# Mutating a minibinder against a single-stranded DNA endonuclease

The target is a single-stranded DNA endonuclease from Alphaproteobacteria: MLSGRPRRKGGPQHDPLTDTQRDRLLANGRDRDQDHIPVVKFFNPFGAGVWLATELDEDGDIMFGLADIGYPELGSWSLNELRSIRLPFGMGIERDLLFTGDFPISVWAKAARETGRIRDAERLLYRSGRLSGGTRVDTESPRS

The starting design is a 72-residue minibinder: SVDEAYNLLLDFIEFLAERYDKEFFEEMKKEAKENPPKTPEEFKKFFEKLKKSGVSEMMLNSMNDKILRMLQ

The predicted pose of the binder on its target:
């Protein structure tokens, strides 16, 4: 009879992505050989988790990027699984509304490897004014 | 509602008192009971006081945002 509610990824007010962010992530997912700038950052407000996403698959669920839930690693994760995480006070994984990306994912991954944590990589990349860096970064593919 | 937001604030302050500076957060709980915040601006102002504790601004901003949504 009915397959249930039409709610697939979450309601409008609880959608983890804006329409613009979703479109950019999907476009990046169609061009996987580029060293994309992360579009969104998710984080655990009560713990260590940080996720920098560059790509979203056409299924609207599988993301690719840099994740740190104990150590930084490039890889894929489910957006729906992220949204299913329950934290104290009825909270969950949040989207960082001030995040701008600014650097290719390869630059993020290198800084995270050198510092051990994405949060420390973020402090490193912005402390020295690296936003004024050169026109070209390594051509290394961000996929592993 | 304002009542739901206030109760969440108290629960959150108790959570912080158990894990951080208990004396500071017990004082903040007393202050919230004596002068309950009711408007979004009053809640934001109260959360600025909580930042003096050294608790993560990320956690505080996330909780304040949840409270602001309850005031809608």
């Amino acid at each position: 009879m009915l397959s249930g509610r039409p709610r697939r990824k979450g309601g409008p007010q609880h959608d983890p992505l804006t329409d613009t962010q979703r479109d950019r992530l999907l476009a990046n997912g169609r061009d996987r050989d580029q060293d994309h700038i992360p579009v969104v950052k998710f984080f655990n407000p009560f713990g260590a988790g940080v996720w920098l996403a560059t790509e979203l698959d056409e299924d609207g669920d599988i993301m690719f990027g840099l994740a740190d839930i104990g150590y930084p690693e490039l890889g894929s994760w489910s957006l729906n699984e992220l949204r299913s995480i329950r934290l104290p006070f009825g909270m969950g994984i949040e989207r960082d509304l001030l995040f701008t990306g600014d650097f290719p994912i390869s630059v993020w991954a290198k800084a995270a490897r050198e510092t051990g944590r994405i949060r420390d990589a973020e402090r490193l990349l912005y402390r020295s004014g690296r936003l004024s860096g050169g026109t070209r970064v390594d051509t290394e593919s961000p996929r592993s | 509602s304002v009542d739901e937001a206030y109760n969440l604030l108290l629960d959150f302050i108790e959570f912080l008192a158990e894990r951080y500076d208990k004396e500071f957060f017990e004082e903040m709980k007393k202050e919230a009971k004596e002068n309950p915040p009711k408007t979004p601006e009053e809640f934001k102002k109260f959360f600025e006081k909580l930042k003096k504790s050294g608790v993560s601004e990320m956690m505080l901003n996330s909780m304040n945002d949840k409270i602001l949504r309850m005031l809608q």

The target's site consists mostly of loops bearing the nonpolar P45, F46, P88, F89 and M91 and the acidic E94, along with F43 on a strand and R119 on a helix. The binder faces it with helices 1 and 4.

All structures and binding effects here are computed predictions, not experimental measurements. Each round mutates the current lead, meaning the best binder design so far.

## Round 1: F15I

On the binder's helix 1, F15 rests against target F46 and F89. What does F15I do?

It is predicted to diminish binding, and the starting design remains the current lead. The variant cannot be placed reliably on the target. A smaller, branched side chain probably cannot replace a ring lying against two other rings.

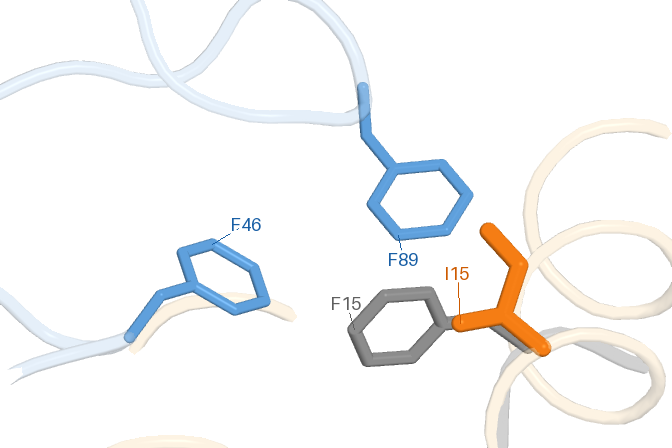
F15I overlaid on the earlier pose, with the old side chain gray, the new one orange, and target F46 and F89 blue. These views use one predicted model apiece and draw its polar contacts as dashes; the discussion ignores those that don't recur across predictions.

## Round 2: M58Q

On helix 4, binder M58 touches target F43 and R119. How does M58Q fare?

It is predicted to boost binding and becomes the current lead. Q58 keeps only the contact with F43. A polar amide may suit the neighborhood of the charged R119, though the contacts alone do not explain the gain.

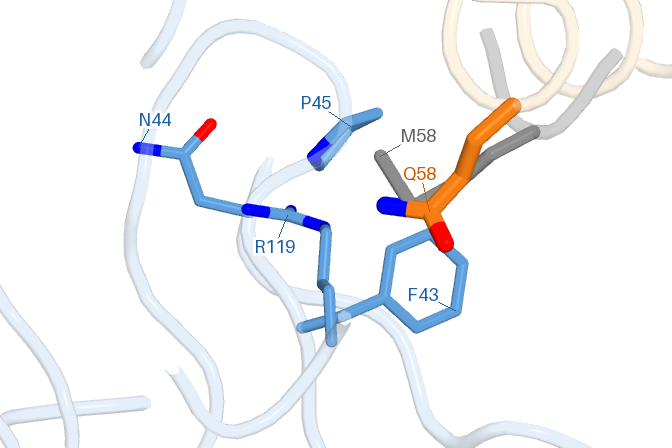
M58Q beside target F43, P45 and R119.

## Round 3: Q58M and R69K

Binder Q58 lies against target F43, while binder R69 grazes target H14. What follows from Q58M with R69K?

The pair is predicted to diminish binding and is dropped. M58 touches F43 and R119 again, and K69 has no lasting partner. Undoing the previous mutation probably accounts for the loss, although R69K may contribute.

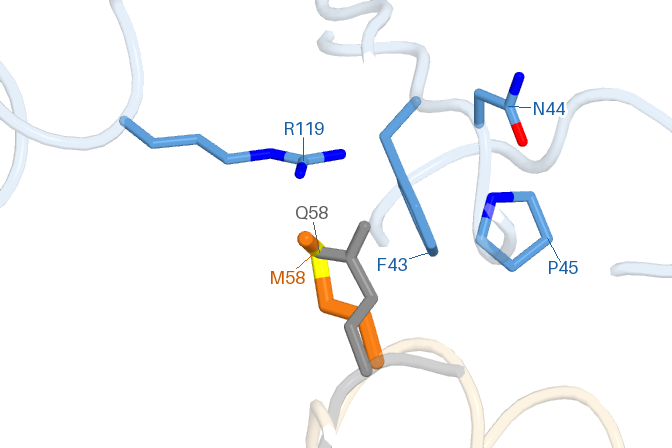
Q58M beside target F43, P45 and R119.

## Round 4: Q58H and S62T

Binder Q58 meets target F43, and binder S62 touches target P45 and hydrogen-bonds to E94. What happens with Q58H and S62T?

They are predicted to diminish binding sharply, leaving no dependable bound structure. Threonine's extra methyl group may crowd the hydrogen bond, or histidine may fit poorly, but the effects cannot be separated.

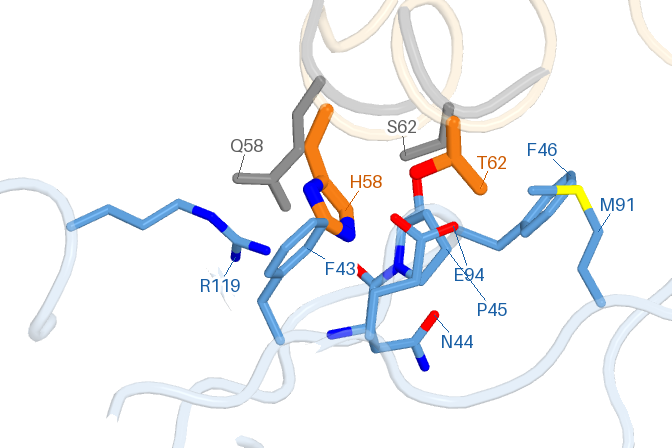
Q58H and S62T overlaid on the earlier pose, near target F43, P45 and E94.

## Round 5: D11I

D11, on the binder's helix 1, only brushes target F89. What is the effect of D11I?

The mutation is predicted to diminish binding greatly, and the binder's placement becomes uncertain. So faint a contact does not explain the loss. Aspartate may matter for its charge or its affinity for water at the interface's edge.

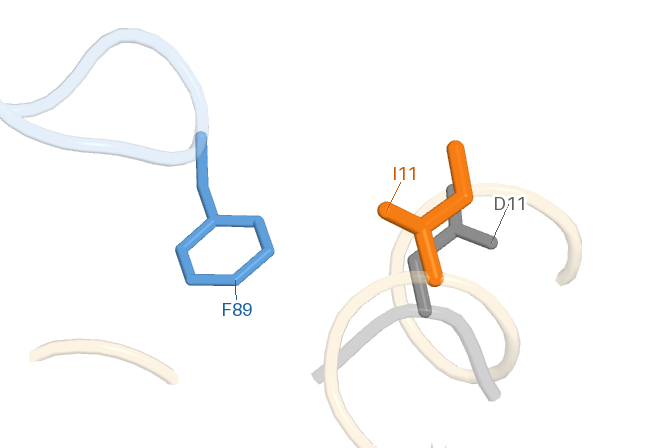
D11I next to target F89.

## Round 6: V55T and Q58K

The binder's loop residue V55 has no regular target partner, while Q58 touches target F43. How do V55T and Q58K affect the design?

Together they are predicted to diminish binding severely, and no trustworthy complex emerges. Lysine could be repelled by the target's nearby R119, though the loop mutation may also matter.

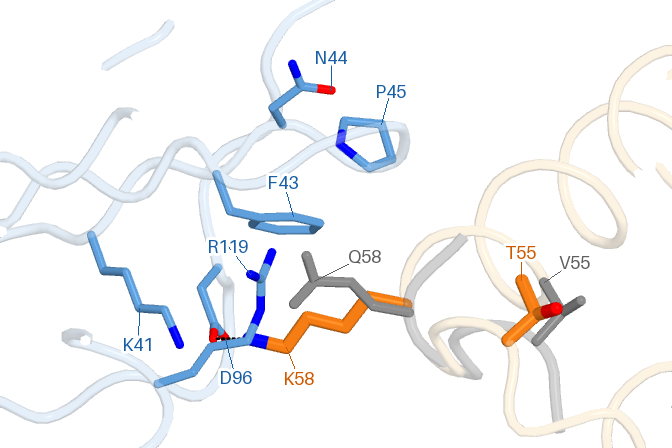
Q58K and V55T with target K41, F43, D96 and R119.

## Round 7: S62G and M63E

Binder S62 engages target P45 and E94, and binder M63 lies against target F89 and M91. What comes of S62G with M63E?

Predicted binding diminishes steeply, with no clear docking position. Glycine removes the hydroxyl and can loosen a helix, while glutamate brings charge to a nonpolar patch. Either could be responsible.

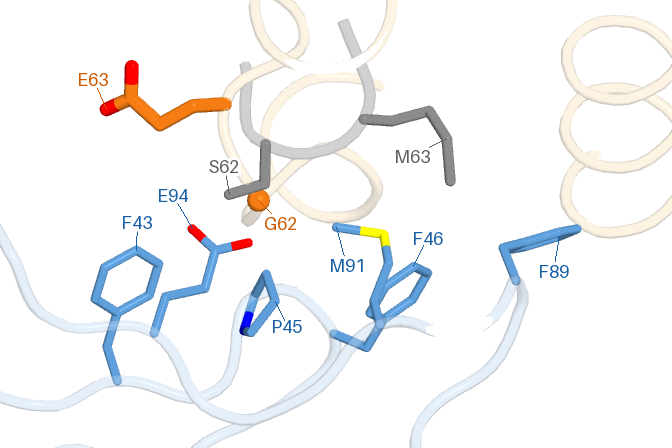
S62G and M63E overlaid on the earlier pose, near target P45, F89, M91 and E94.

## Round 8: F12H

The binder's F12, on helix 1, leans on target F89. How does F12H compare?

It is predicted to diminish binding markedly, and its contacts cannot be assigned with confidence. The smaller, more polar histidine is probably a poor partner for the target's hydrophobic ring.

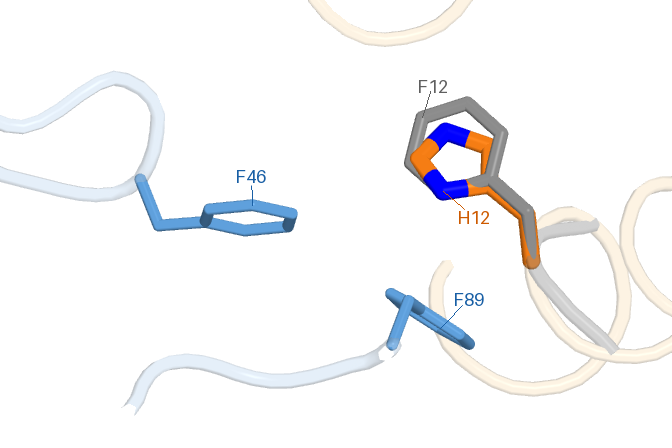
F12H overlaid on the earlier pose, near target F46 and F89.

## Round 9: S62T and R69V

Binder S62 contacts target P45 and E94, and binder R69 skims target H14. What do S62T and R69V do together?

They are predicted to diminish binding greatly, leaving the bound arrangement unresolved. S62T is shared with round 4, which casts suspicion on threonine's branching, but neither round isolates it.

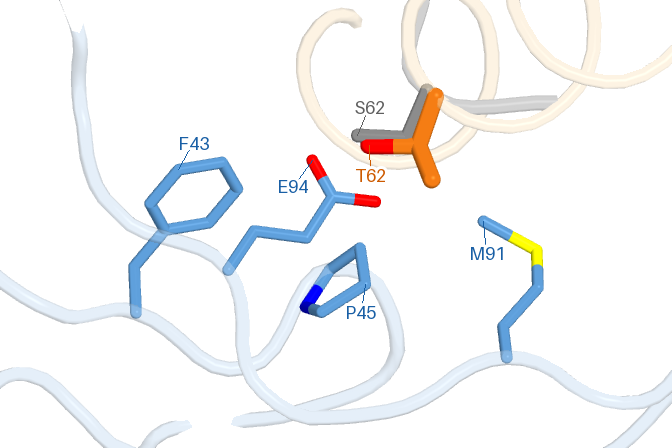
S62T overlaid on the earlier pose, near target P45 and E94.

## Round 10: D11F, F15Y, M59F and S62H

On helix 1, D11 grazes target F89, and F15 meets target F46, P88 and F89. On helix 4, M59 touches target P45 and F46, and S62 meets target P45 and E94. How does the combination of D11F, F15Y, M59F and S62H fare?

The set is predicted to diminish binding heavily and yields no reliable complex. All four side chains grow, so crowding is plausible, but no single mutation can be blamed.

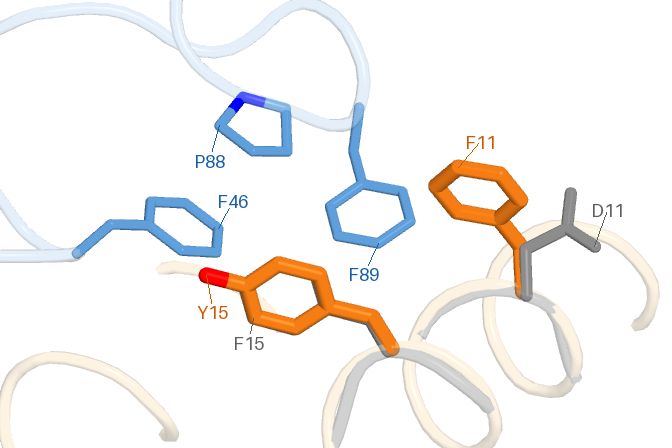
F15Y and D11F overlaid on the earlier pose, near target F46, P88 and F89.

## Round 11: F15V

Binder F15 sits among target F46, P88 and F89. What does F15V change?

Valine is predicted to diminish binding sharply, with no settled placement. Like isoleucine in round 1, it probably lacks the reach and flat face needed to span these residues.

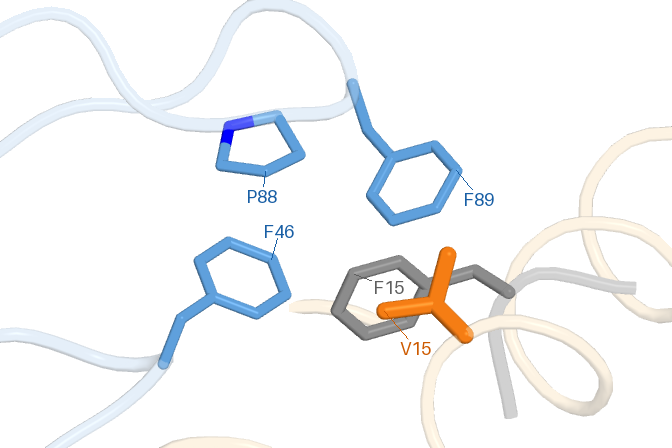
F15V with target F46, P88 and F89.

## Round 12: F12W

Binder F12 contacts target F89. What happens with F12W?

This is predicted to diminish binding greatly, and the binding geometry is uncertain. Tryptophan may be too bulky. Taken with F12H, the result suggests that both size and polarity matter here.

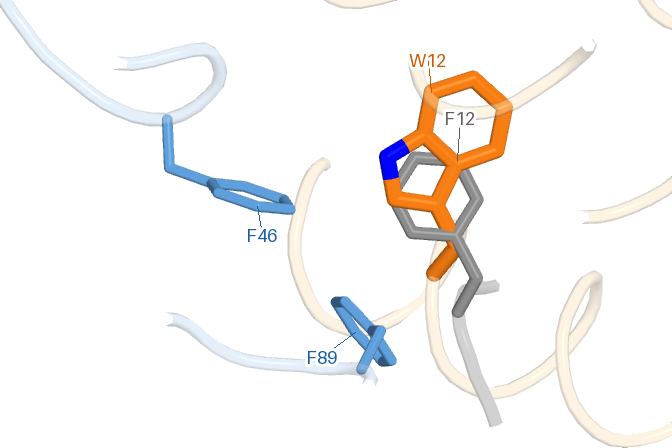
F12W beside target F46 and F89.

## Round 13: S62K

Binder S62 lies against target P45 and hydrogen-bonds to target E94. What is the effect of S62K?

It is predicted to diminish binding severely, so the current lead still carries only M58Q. No convincing bound structure appears. Lysine could in principle pair with E94, but it is probably too long for the space serine occupies.

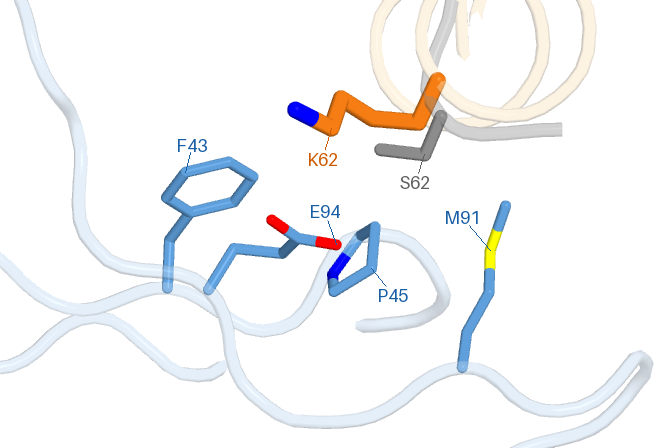
S62K with target F43, P45, M91 and E94.

## Round 14: M59L

The binder's M59 rests on target P45 and F46. How does M59L compare?

Leucine is predicted to boost binding and joins the current lead. L59 touches the same two residues. With its partners unchanged, the gain may come from a less flexible side chain covering the same nonpolar surface.

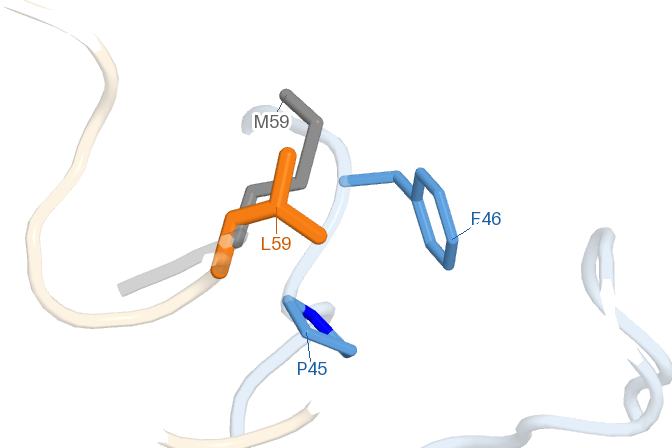
M59L beside target P45 and F46.

## Round 15: M63V

In the current lead, M63 touches target F89. What does M63V do?

It is predicted to leave binding about the same and is not kept. V63 contacts target M91 instead, so one hydrophobic contact seems to substitute for another.

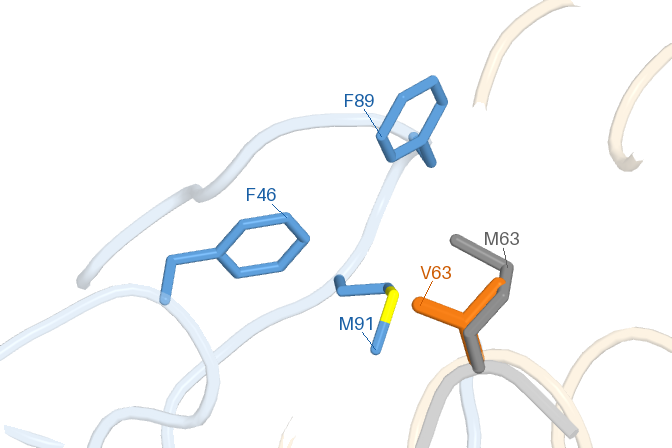
M63V with target F46, F89 and M91.

## Round 16: N7Q and F15Y

Binder N7 makes no persistent target contact, while binder F15 meets target F46 and F89. What comes of N7Q with F15Y?

The pair is predicted to boost binding, and both mutations carry forward. Y15 touches target F46, P88 and F89, whereas Q7 remains unengaged. Tyrosine, which preserves the ring and extends it, is the likelier contributor, but it is not tested alone. Its presence in round 10 shows how little a combined loss says about each member.

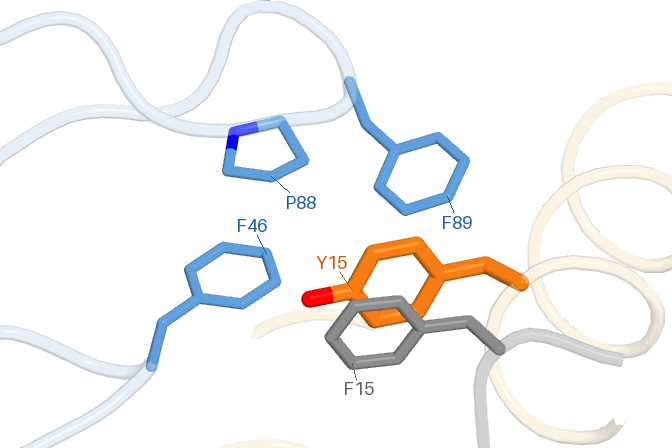
F15Y among target F46, P88 and F89.

## Round 17: S56D, E57D, L59M and M63V

The binder's S56, in a loop, and E57, on helix 4, lack stable target contacts. Its L59 touches target P45 and F46, and its M63 now meets target F89 and M91. How do S56D, E57D, L59M and M63V fare together?

They are predicted to boost binding, and all four enter the current lead. D56 forms a salt bridge with target R119, while D57 has no partner. M59 retains P45 and F46, and V63 meets F46 and M91. Elsewhere, binder D11 settles against target F89, and binder Q58 loses a hydrogen bond it had been making to R119.

The new charge pair is a plausible source of the gain, since earlier single mutations favored leucine at 59 and were neutral on valine at 63. Still, S56D is not isolated.

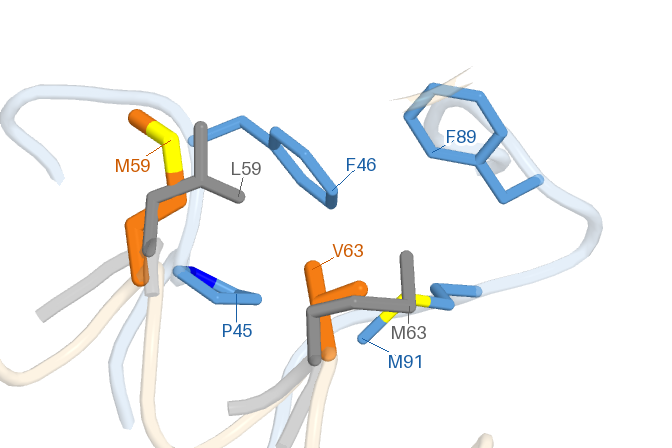
L59M and M63V with target P45, F46, F89 and M91.

## Round 18: K66F and R69W

On helix 4, K66 lies against target M91, and R69 now brushes target Q13. What follows from K66F and R69W?

Predicted binding is essentially unchanged, and the pair is not adopted. F66 touches target P12 and M91, W69 reaches target R8, G11 and P12, and binder E4 gains a salt bridge with R8. The added contacts involve the target's N-terminal stretch, which may be too mobile to repay them.

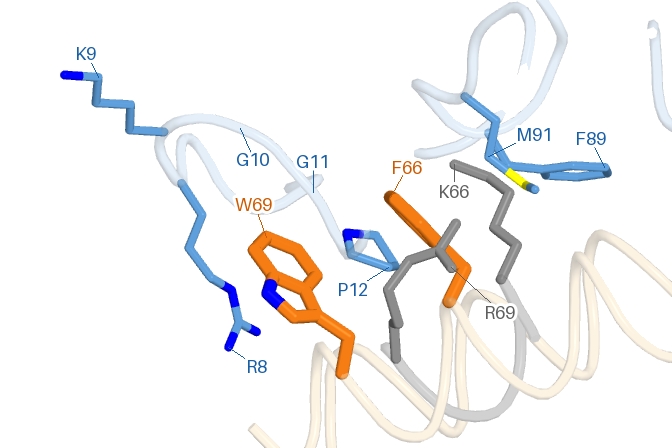
K66F and R69W with target R8, G11, P12 and M91.

## The resulting design

The best design overall comes from round 17: SVDEAYQLLLDFIEYLAERYDKEFFEEMKKEAKENPPKTPEEFKKFFEKLKKSGVDDQMLNSVNDKILRMLQ

It carries N7Q, F15Y, S56D, E57D, M58Q and M63V, with position 59 back at methionine. Together these mutations are predicted to boost binding greatly over the start, and the interface is modelled with confidence.

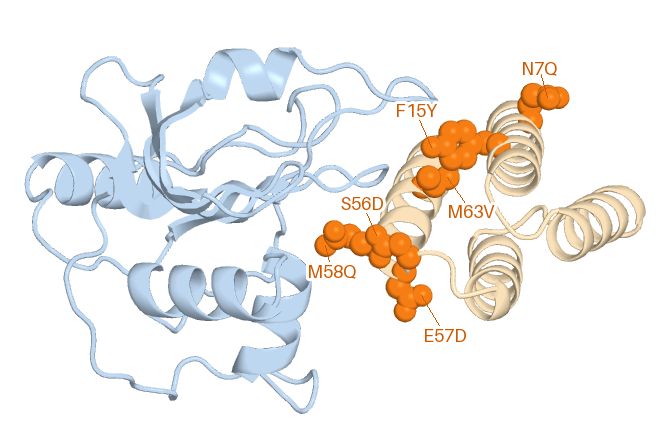
The final complex, with the target pale blue, the binder pale orange, and side chains that differ from the start as orange spheres.

## What this target wants from a binder

On binder helix 1, the predictions favor phenylalanine at 12 against target F89, and an aromatic ring at 15, tyrosine in the best design, across target F46, P88 and F89. Aspartate is preferred to isoleucine at 11, despite its nonpolar partner.

On helix 4, they favor glutamine at 58 beside target F43, leucine or methionine at 59 on target P45 and F46, and valine or methionine at 63 near target M91, which binder K66 also touches. Position 62 appears to need a small hydrogen-bonding side chain, serine, for target E94: every variant replacing it has far weaker predicted binding. In the preceding loop, aspartate at 56 complements target R119, though its benefit is seen only in combination.

The predictions argue against branched aliphatic residues at 15, histidine or tryptophan at 12, and lysine at 62. Less certainly, they disfavor lysine or histidine at 58 and glutamate at 63. Aromatic residues at 66 and 69 enlarge the interface without any predicted gain.